Our target is a phosphomevalonate dehydratase small subunit-like domain-containing protein from Thermoprotei.

The target sequence: MVIKYRIRTIVEGDVEGKGLVINQAVSFLGDLDPKNGVLLGKYLVKDLILFIPYGKGSTVGSYVIYGLKKYGNSPKAIVMSSADAVTITGCILADIPLFDGLPIEFFKKERMIERVRIKDNICEVFE

The starting nanobody, numbered sequentially along its chain: EVQLVESGGGLVQAGGSLRLSCVASGITSRTNQQAWYRQPPGNERDWVATIYDNNSADADSVKGRFTVSRDNAKNTLYLQMNSLEPEDTATYYCWDANLRIWGQGTLVTVSS

Here is the predicted structure of the unmutated complex.
């Protein structure tokens, strides 16, 4: 089944890949280990399209996001309900495509998605 | 219902090696993130390693000593544990992110 969502592009990039959906706010400083590319002490983020409803916490979190690029652990893209300044700054620094505008209901269930495609302000989710 | 079954635990001397296995009893996908955790006696579960496709990461406490791997044909997750230390004594659990289930665990005891 495929569902199409209209999204807003904040950092450009056409991407396709598998998705990881997180069902809670992420504190990048507290929840992301950029050296190992591990989120929430369990999920690898490298080469996935990462769906996070929103971020929280310190402005230092943008440096943690940049660390993903430094250590070669960047996701293909980040897609949010509403992007915050820390995430925006980090994704600009790391050159990670960033989008928002997904309804919060999208994030109610933590899950892996087999195929996601983002192009022309449309996020196609194949599950 | 899918179940995860760990095996391969036992008693081993410090400096030794063990290989743990986790077999899924149902259909799993190569896209699943799978992980090993451990619970030392009297403590909470700690993350050990995660594998997804050809990517893996491990905790600093086991880095260079433990290797996570997966054999998709056998639907089996492995943890190769080398240079074991008494501090590695714990019940080891496997976990699957998509199914959000745990195995029942396998005990590893490392004696000095």
């Amino acid at each position: 089944m495929v569902i199409k969502y209209r999204i807003r592009t904040i950092v450009e990039g056409d991407v396709e890949g598998k998705g990881l959906v997180i069902n809670q706010a992420v504190s990048f400083l507290g929840d992301l280990d950029p050296k190992n590319g591990v989120l929430l002490g369990k999920y690898l983020v490298k080469d996935l399209i990462l769906f996070i409803p929103y971020g929280k916490g310190s402005t230092v979190g943008s440096y943690v996001i940049y660390g993903l690029k430094k250590y070669g652990n960047s996701p293909k893209a980040i897609v949010m309900s509403s992007a915050d300044a820390v995430t925006i700054t980090g994704c600009i620094l790391a050159d990670i495509p960033l989008f928002d505008g997904l309804p919060i209901e999208f994030f109610k269930k933590e899950r892996m998605i087999e195929r996601v495609r983002i192009k022309d302000n449309i996020c196609e989710v194949f599950e | 219902e899918v179940q995860l079954v760990e095996s391969g635990g036992g008693l081993v001397q410090a400096g030794g090696s063990l290989r743990l296995s986790c077999v899924a009893s149902g259909i799993t996908s190569r896209t699943n993130q799978q992980a090993w955790y451990r619970q030392p006696p009297g403590n909470e579960r700690d993350w050990v390693a995660t594998i997804y496709d050809n990517n893996s990461a491990d905790a600093d406490s086991v880095k260079g000593r433990f290797t996570v791997s997966r054999d998709n044909a056998k639907n089996t997750l492995y943890l190769q544990m080398n240079s074991l230390e008494p501090e590695d004594t714990a019940t080891y659990y496997c976990w699957d992110a998509n199914l959000r289930i745990w195995g029942q665990g396998t005990l590893v005891t490392v004696s000095s």

Every structure and binding effect here is a prediction from computer-built interfaces, not a measurement.

The first trial changes the binder's threonine 31 to asparagine, glutamine 33 to arginine and alanine 57 to valine. In CDR1, Thr31 rests on the target's Lys18 and Glu114, while Gln33 meets its Tyr43, Leu44 and Met112 and hydrogen-bonds to the Leu44 backbone. Ala57, in CDR2, touches the target's Asn36. Applied together, these changes yield a looser predicted binder. No reliable pose emerges; perhaps arginine cannot preserve that hydrogen bond. The starting design remains the current lead.

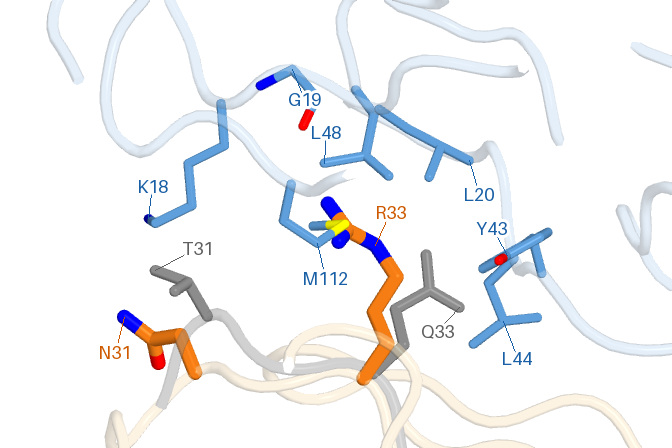
Arg33 and Asn31 are overlaid on the earlier pose near the target's Lys18, Tyr43 and Leu44, with old side chains gray, new ones orange and target residues blue. In every panel, a dashed line is a polar contact in that particular model; the text goes by what most predictions agree on, which may be fewer bonds.

Next come asparagine 55 to threonine in CDR2, and alanine 97 to leucine and asparagine 98 to leucine in CDR3. Asn55 grazes the target's Leu44, Lys46 and Asp47, Ala97 meets its Tyr43, and Asn98 brushes its Met112. When you put these in, predicted affinity rises, and all three are carried forward. Thr55 settles on the target's Leu44 and Leu97 spans its Tyr43 and Met112, though Leu98 finds no stable partner. Added nonpolar contact plausibly outweighs losing the binder's Trp95 contacts and Tyr37 hydrogen bond.

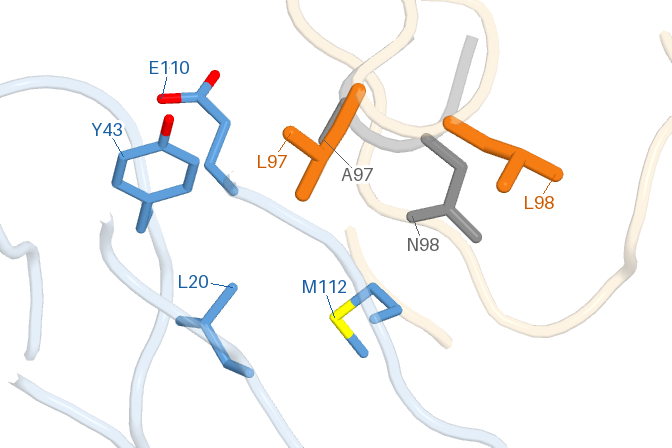
Leu97 and Leu98 appear with the target's Tyr43, Glu110 and Met112.

Now take serine 29 to isoleucine, tyrosine 52 to phenylalanine and aspartate 58 to threonine. Ser29 has no lasting contact, Tyr52 in CDR2 lies against the target's Leu48 and Met112, and Asp58 skims its Asn36. Against the current lead, this is predicted to leave a poorer binder. Phe52 trades the target's Met112 for Leu44, the binder's Leu98 picks up Met112, and neither Ile29 nor Thr58 engages. This reshuffling does not clearly explain the loss.

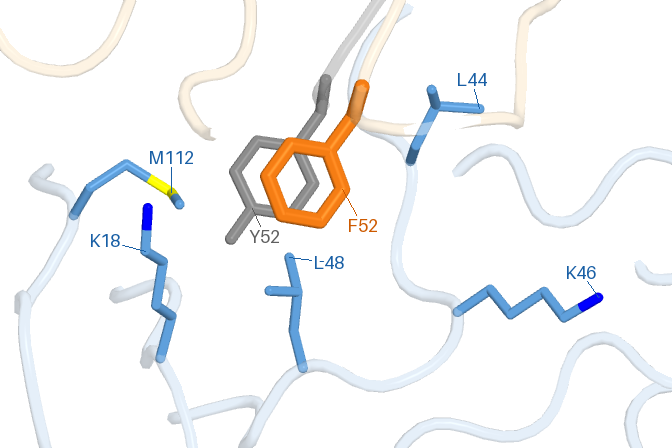
Phe52 is shown among the target's Leu44, Leu48 and Met112.

We try isoleucine 51 to tryptophan with tyrosine 52 to leucine. Ile51 only brushes the target's Leu44, while Tyr52 covers its Leu48 and Met112. In predicted binding, the advantage goes heavily to the current lead. The variant's placement is uncertain. Tryptophan may crowd CDR2, or leucine may be a poor substitute for a broad, flat ring.

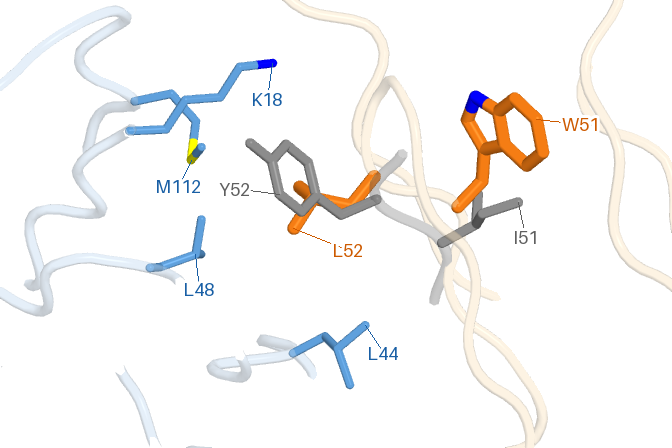
Leu52 and Trp51 appear beside the target's Leu44, Leu48 and Met112.

The next trial combines threonine 50 to leucine, isoleucine 51 to tryptophan and tyrosine 52 to glutamate. Alongside the two neighbors we just met, Thr50 touches the target's Lys42 and Leu44 and hydrogen-bonds to the Lys42 backbone. The computed outcome is strongly negative for binding, with no dependable pose. Leucine has no hydroxyl to offer, and glutamate would bring charge to a greasy patch; either could hurt.

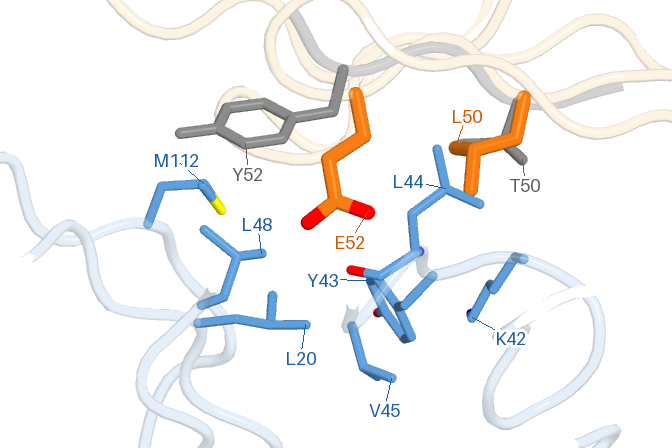
Glu52 and Leu50 are overlaid on the earlier pose by the target's Lys42, Leu44 and Leu48.

Consider threonine 31 to aspartate, threonine 55 to glycine and alanine 57 to valine. Thr31 now touches the target's Met112 and hydrogen-bonds to its Glu114, Thr55 leans on its Leu44, and Ala57 meets its Asn36. These changes yield a much looser predicted binder, which the model cannot place securely. Aspartate might repel the target's Glu114, and glycine leaves no side chain for its Leu44.

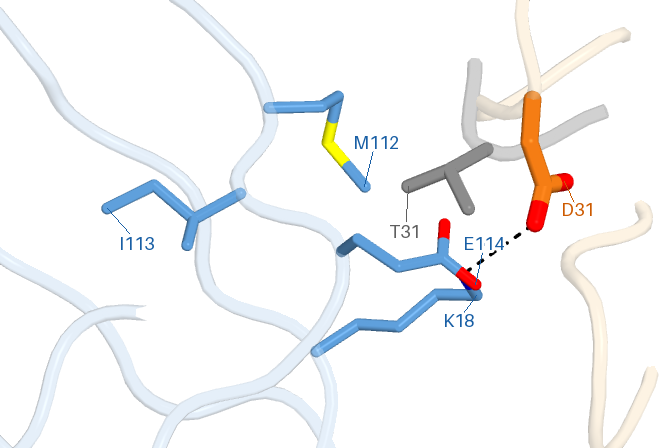
Asp31 is drawn with the target's Lys18, Met112 and Glu114.

Here we pair tyrosine 52 to phenylalanine and aspartate 58 to threonine with tryptophan 95 to glutamine in CDR3. Tyr52 sits on the target's Leu48 and Met112, Asp58 skims its Asn36, and Trp95 has no persistent contact. With these in, predicted affinity rises, and the variant becomes the current lead. Phe52 keeps both partners, while Thr58 and Gln95 stay unengaged. The binder's Leu97 gains the target's Lys42, and Leu98 gains its Glu110 and Arg111. The first two changes fared worse alongside Ile29 and Trp95, so context matters; removing the bulky tryptophan may let CDR3 settle closer.

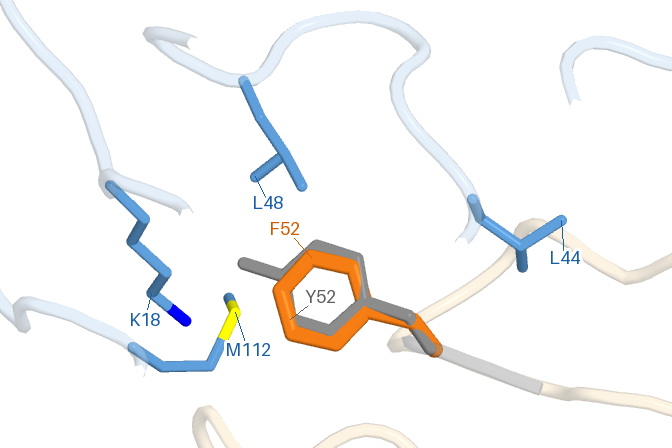
Phe52 appears against the target's Lys18, Leu48 and Met112.

Now comes glutamine 33 to tryptophan with phenylalanine 52 to tyrosine. Gln33 touches the target's Leu44 and bonds to its backbone, and Phe52 covers its Leu48 and Met112. Against the current lead, the pair is predicted to leave a far poorer binder, without a trustworthy pose. Since earlier leads accommodated Tyr52, suspicion falls more on tryptophan displacing the glutamine's hydrogen bond.

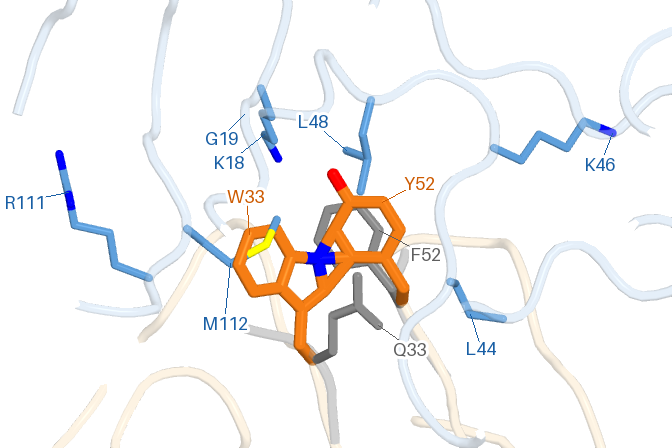
Trp33 and Tyr52 are overlaid on the earlier pose near the target's Leu44, Leu48 and Met112.

Next are phenylalanine 52 to serine and leucine 97 to serine. Phe52 contacts the target's Leu48 and Met112, and Leu97 its Lys42 and Tyr43. The predicted advantage lies firmly with the current lead. Ser52 merely grazes the target's Leu44, and Ser97 keeps only its Tyr43. The binder's Tyr37 regains a hydrogen bond to the target's Gly41 backbone, and its Asp53 forms a salt bridge with the target's Lys18. Those polar gains apparently cannot replace the lost hydrophobic surface.

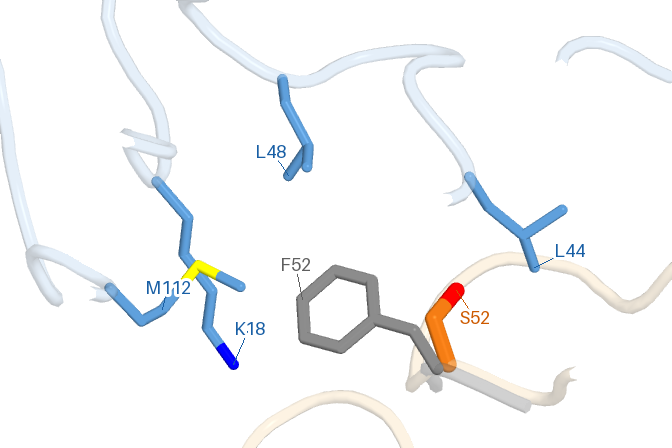
Ser52 is shown with the target's Leu44, Leu48 and Met112.

We turn to glutamine 33 to methionine and leucine 98 to aspartate. Gln33 holds the target's Leu44 backbone, while Leu98 now nestles among its Tyr43, Glu110, Arg111 and Met112. The computed outcome is sharply negative, and the pose is unresolved. Methionine lacks glutamine's hydrogen-bonding amide, and aspartate could put negative charge next to the target's Glu110.

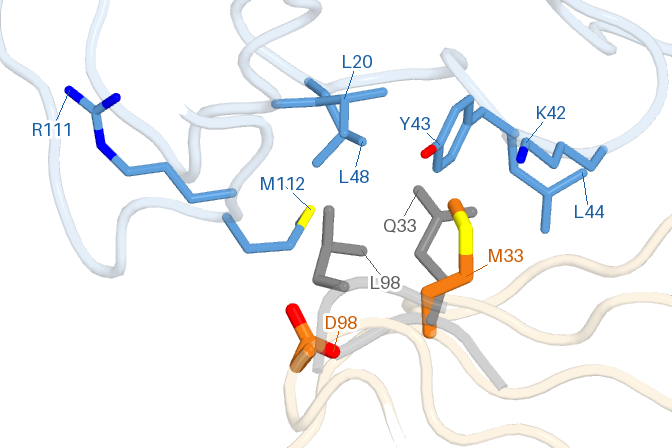
Met33 and Asp98 are overlaid on the earlier pose beside the target's Tyr43, Leu44 and Met112.

This trial makes serine 56 to lysine, alanine 57 to glutamine and arginine 100 to glycine. Ser56 brushes the target's Leu44, Ala57 skims its Asn36, Val38 and Leu44, and Arg100 in CDR3 forms a salt bridge with its Glu110. Together they yield a far looser predicted binder with no convincing placement. Glycine cannot keep the salt bridge, and the longer CDR2 side chains may lack room.

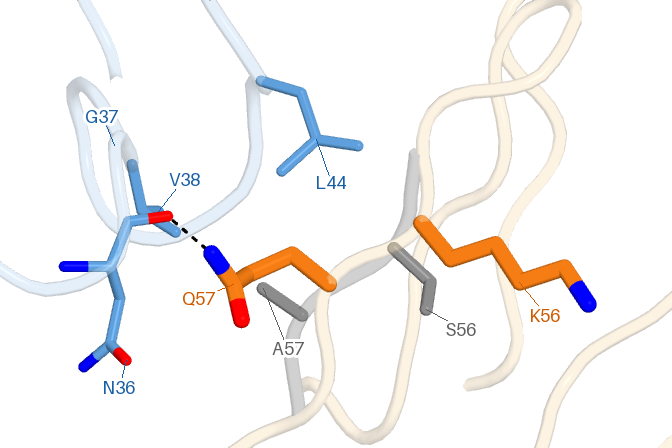
Gln57 and Lys56 appear near the target's Asn36, Val38 and Leu44.

Then we have alanine 57 to methionine, leucine 97 to tryptophan and arginine 100 to histidine. Ala57 lies lightly by the target's Asn36, Leu97 meets its Lys42 and Tyr43, and Arg100 pairs with its Glu110. When you put these in, predicted affinity falls steeply, and no clear pose remains. Bulk may be a problem, and histidine, shorter and mostly neutral, is an unlikely stand-in for arginine.

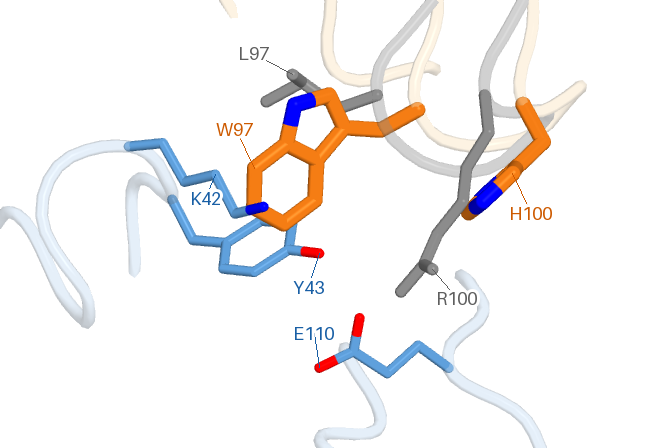
Trp97 and His100 are overlaid on the earlier pose by the target's Lys42, Tyr43 and Glu110.

Take serine 29 to asparagine, threonine 55 to serine and leucine 97 to lysine. Ser29 now grazes the target's Glu114, Thr55 rests on its Leu44, and Leu97 on its Lys42 and Tyr43. Against the current lead, we get a much poorer predicted binder of uncertain pose. Lysine might repel the target's Lys42, while serine gives up a methyl group suited to its Leu44.

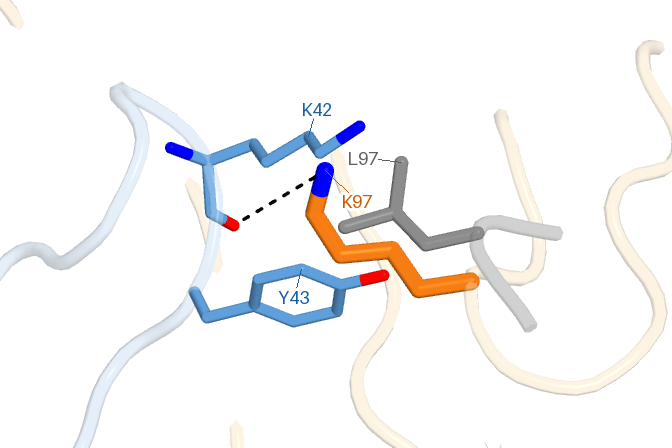
Lys97 is drawn beside the target's Lys42 and Tyr43.

Next we combine serine 29 to isoleucine with serine 56 to threonine. The serines make only glancing contact, with the target's Glu114 and Leu44 respectively. The predicted advantage goes strongly to the variant, which becomes the current lead. Ile29 has no stable partner and Thr56 still just brushes the target's Leu44, but the binder's Gln33 gains the target's Met112, and Thr50 gains its Lys42. The branched side chains may steady the loops, though Ile29 also featured in a losing trial, and the contacts hardly explain so large a gain.

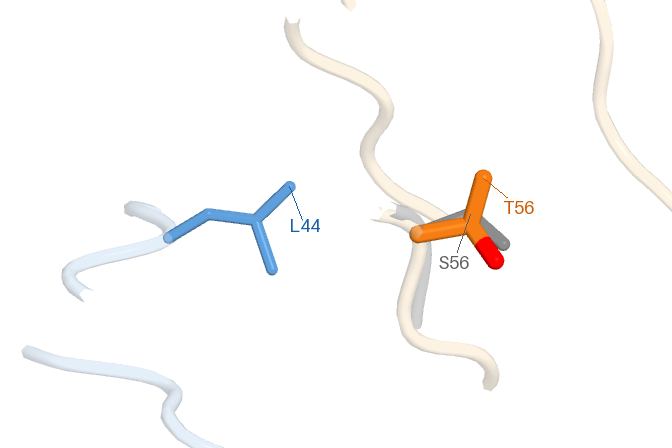
Thr56 is shown next to the target's Leu44.

Now we try threonine 31 to histidine, isoleucine 51 to phenylalanine and alanine 57 to histidine. All three touch the target lightly: Thr31 at Met112 and Glu114, Ile51 at Leu44, and Ala57 at Asn36, Val38 and Leu44. The computed outcome is heavily negative, and the model finds no firm pose. Light contact need not mean spare room, and these rings may crowd the loops.

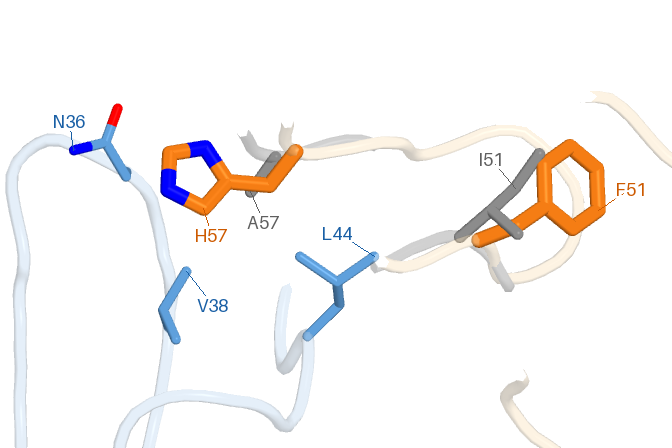
His57 and Phe51 appear with the target's Asn36, Val38 and Leu44.

Consider aspartate 53 to tyrosine, leucine 97 to arginine and arginine 100 to leucine. Asp53, in CDR2, has no regular partner. Leu97 meets the target's Lys42 and Tyr43, and Arg100 bridges to its Glu110 despite lying near its Lys42. These yield a much looser predicted binder, lacking a credible pose. Shifting the arginine probably sacrifices the salt bridge while leaving positive charge beside the target's Lys42.

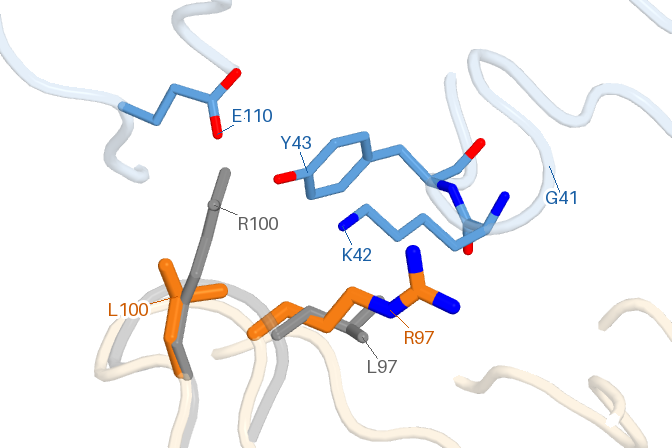
Arg97 and Leu100 are overlaid on the earlier pose near the target's Lys42, Tyr43 and Glu110.

Here are phenylalanine 52 to proline, threonine 55 to asparagine and leucine 98 to lysine. Phe52 covers the target's Lys18, Leu48 and Met112, Thr55 its Leu44 and Lys46, and Leu98 its Glu110, Arg111 and Met112. With these in, predicted affinity drops sharply, and the placement is doubtful. All three reduce hydrophobic character at the interface, and proline may also distort CDR2.

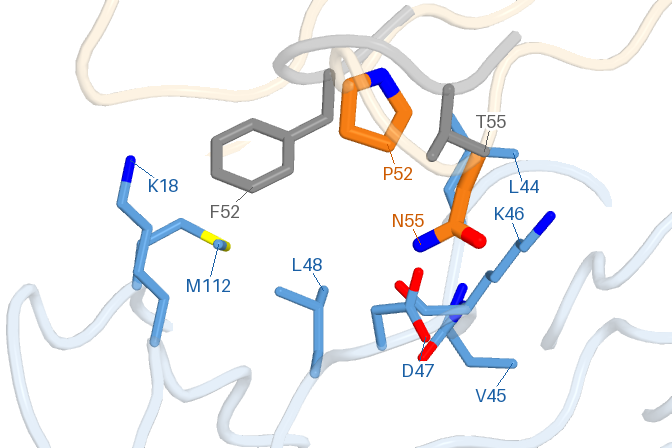
Pro52 and Asn55 are overlaid on the earlier pose among the target's Leu44, Leu48 and Met112.

We also try threonine 55 to methionine and threonine 56 to tyrosine. Thr55 lies on the target's Leu44 and Lys46, while Thr56 skims its Leu44. Against the current lead, this is predicted to leave a far poorer binder. Met55 keeps only the target's Lys46, Tyr56 adds no real contact, and the binder's Gln33 loses the target's Met112. The larger side chains seem to disturb a close fit.

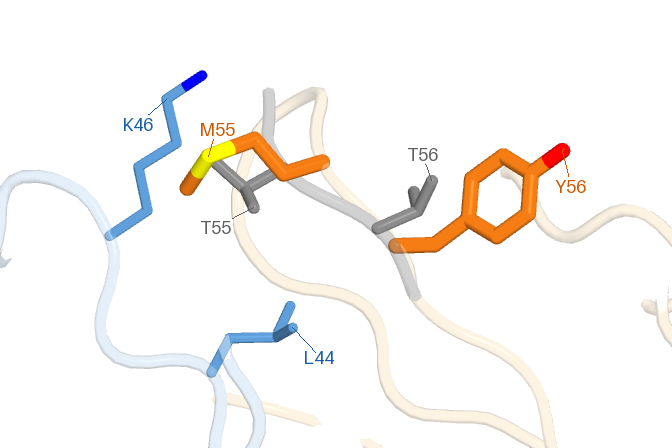
Met55 and Tyr56 are shown beside the target's Leu44 and Lys46.

The best design overall is therefore the lead from the fourteenth trial, carrying Ile29, Phe52, Thr55, Thr56, Thr58, Gln95, Leu97 and Leu98. Its modelled interface is confident, and its predicted binding far exceeds the starting nanobody's.

Its sequence: EVQLVESGGGLVQAGGSLRLSCVASGITIRTNQQAWYRQPPGNERDWVATIFDNTTATADSVKGRFTVSRDNAKNTLYLQMNSLEPEDTATYYCQDLLLRIWGQGTLVTVSS

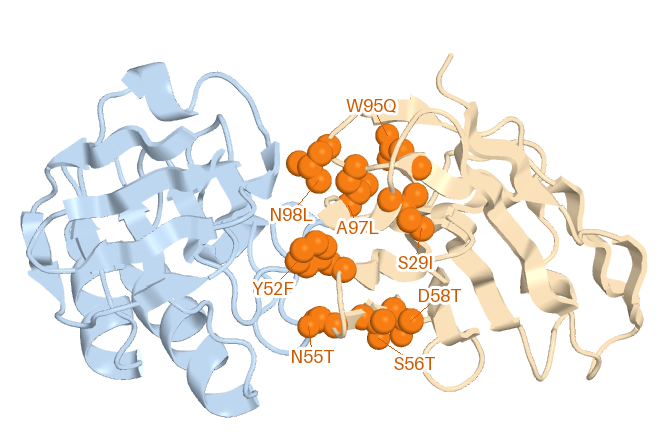
The whole final complex shows the target in pale blue, the binder in pale orange and the side chains that differ from the start as orange spheres.

So what does this target want? The predictions favor hydrophobic coverage, with an aromatic ring at binder position 52 over the target's Leu48 and Met112, leucine at 97 against its Lys42 and Tyr43, and leucine at 98 along its Glu110 to Met112. Compact Thr55 suits the target's Leu44, and binder Trp47 covers its Val38 and Lys42.

They also favor keeping the polar anchors. The binder's Gln33 and Thr50 hydrogen-bond to the target's Leu44 and Lys42 backbones, and Lys63 to its Asn36. Binder Arg30 and Arg100 form salt bridges with the target's Glu114 and Glu110, each tolerating a nearby target lysine.

The predictions discourage bulk at binder positions 51 and 55 to 57, charge at 52, 97 or 98, and replacing Gln33 or Arg100. Since every trial bundles changes, these are inferred preferences, with no single change proven responsible.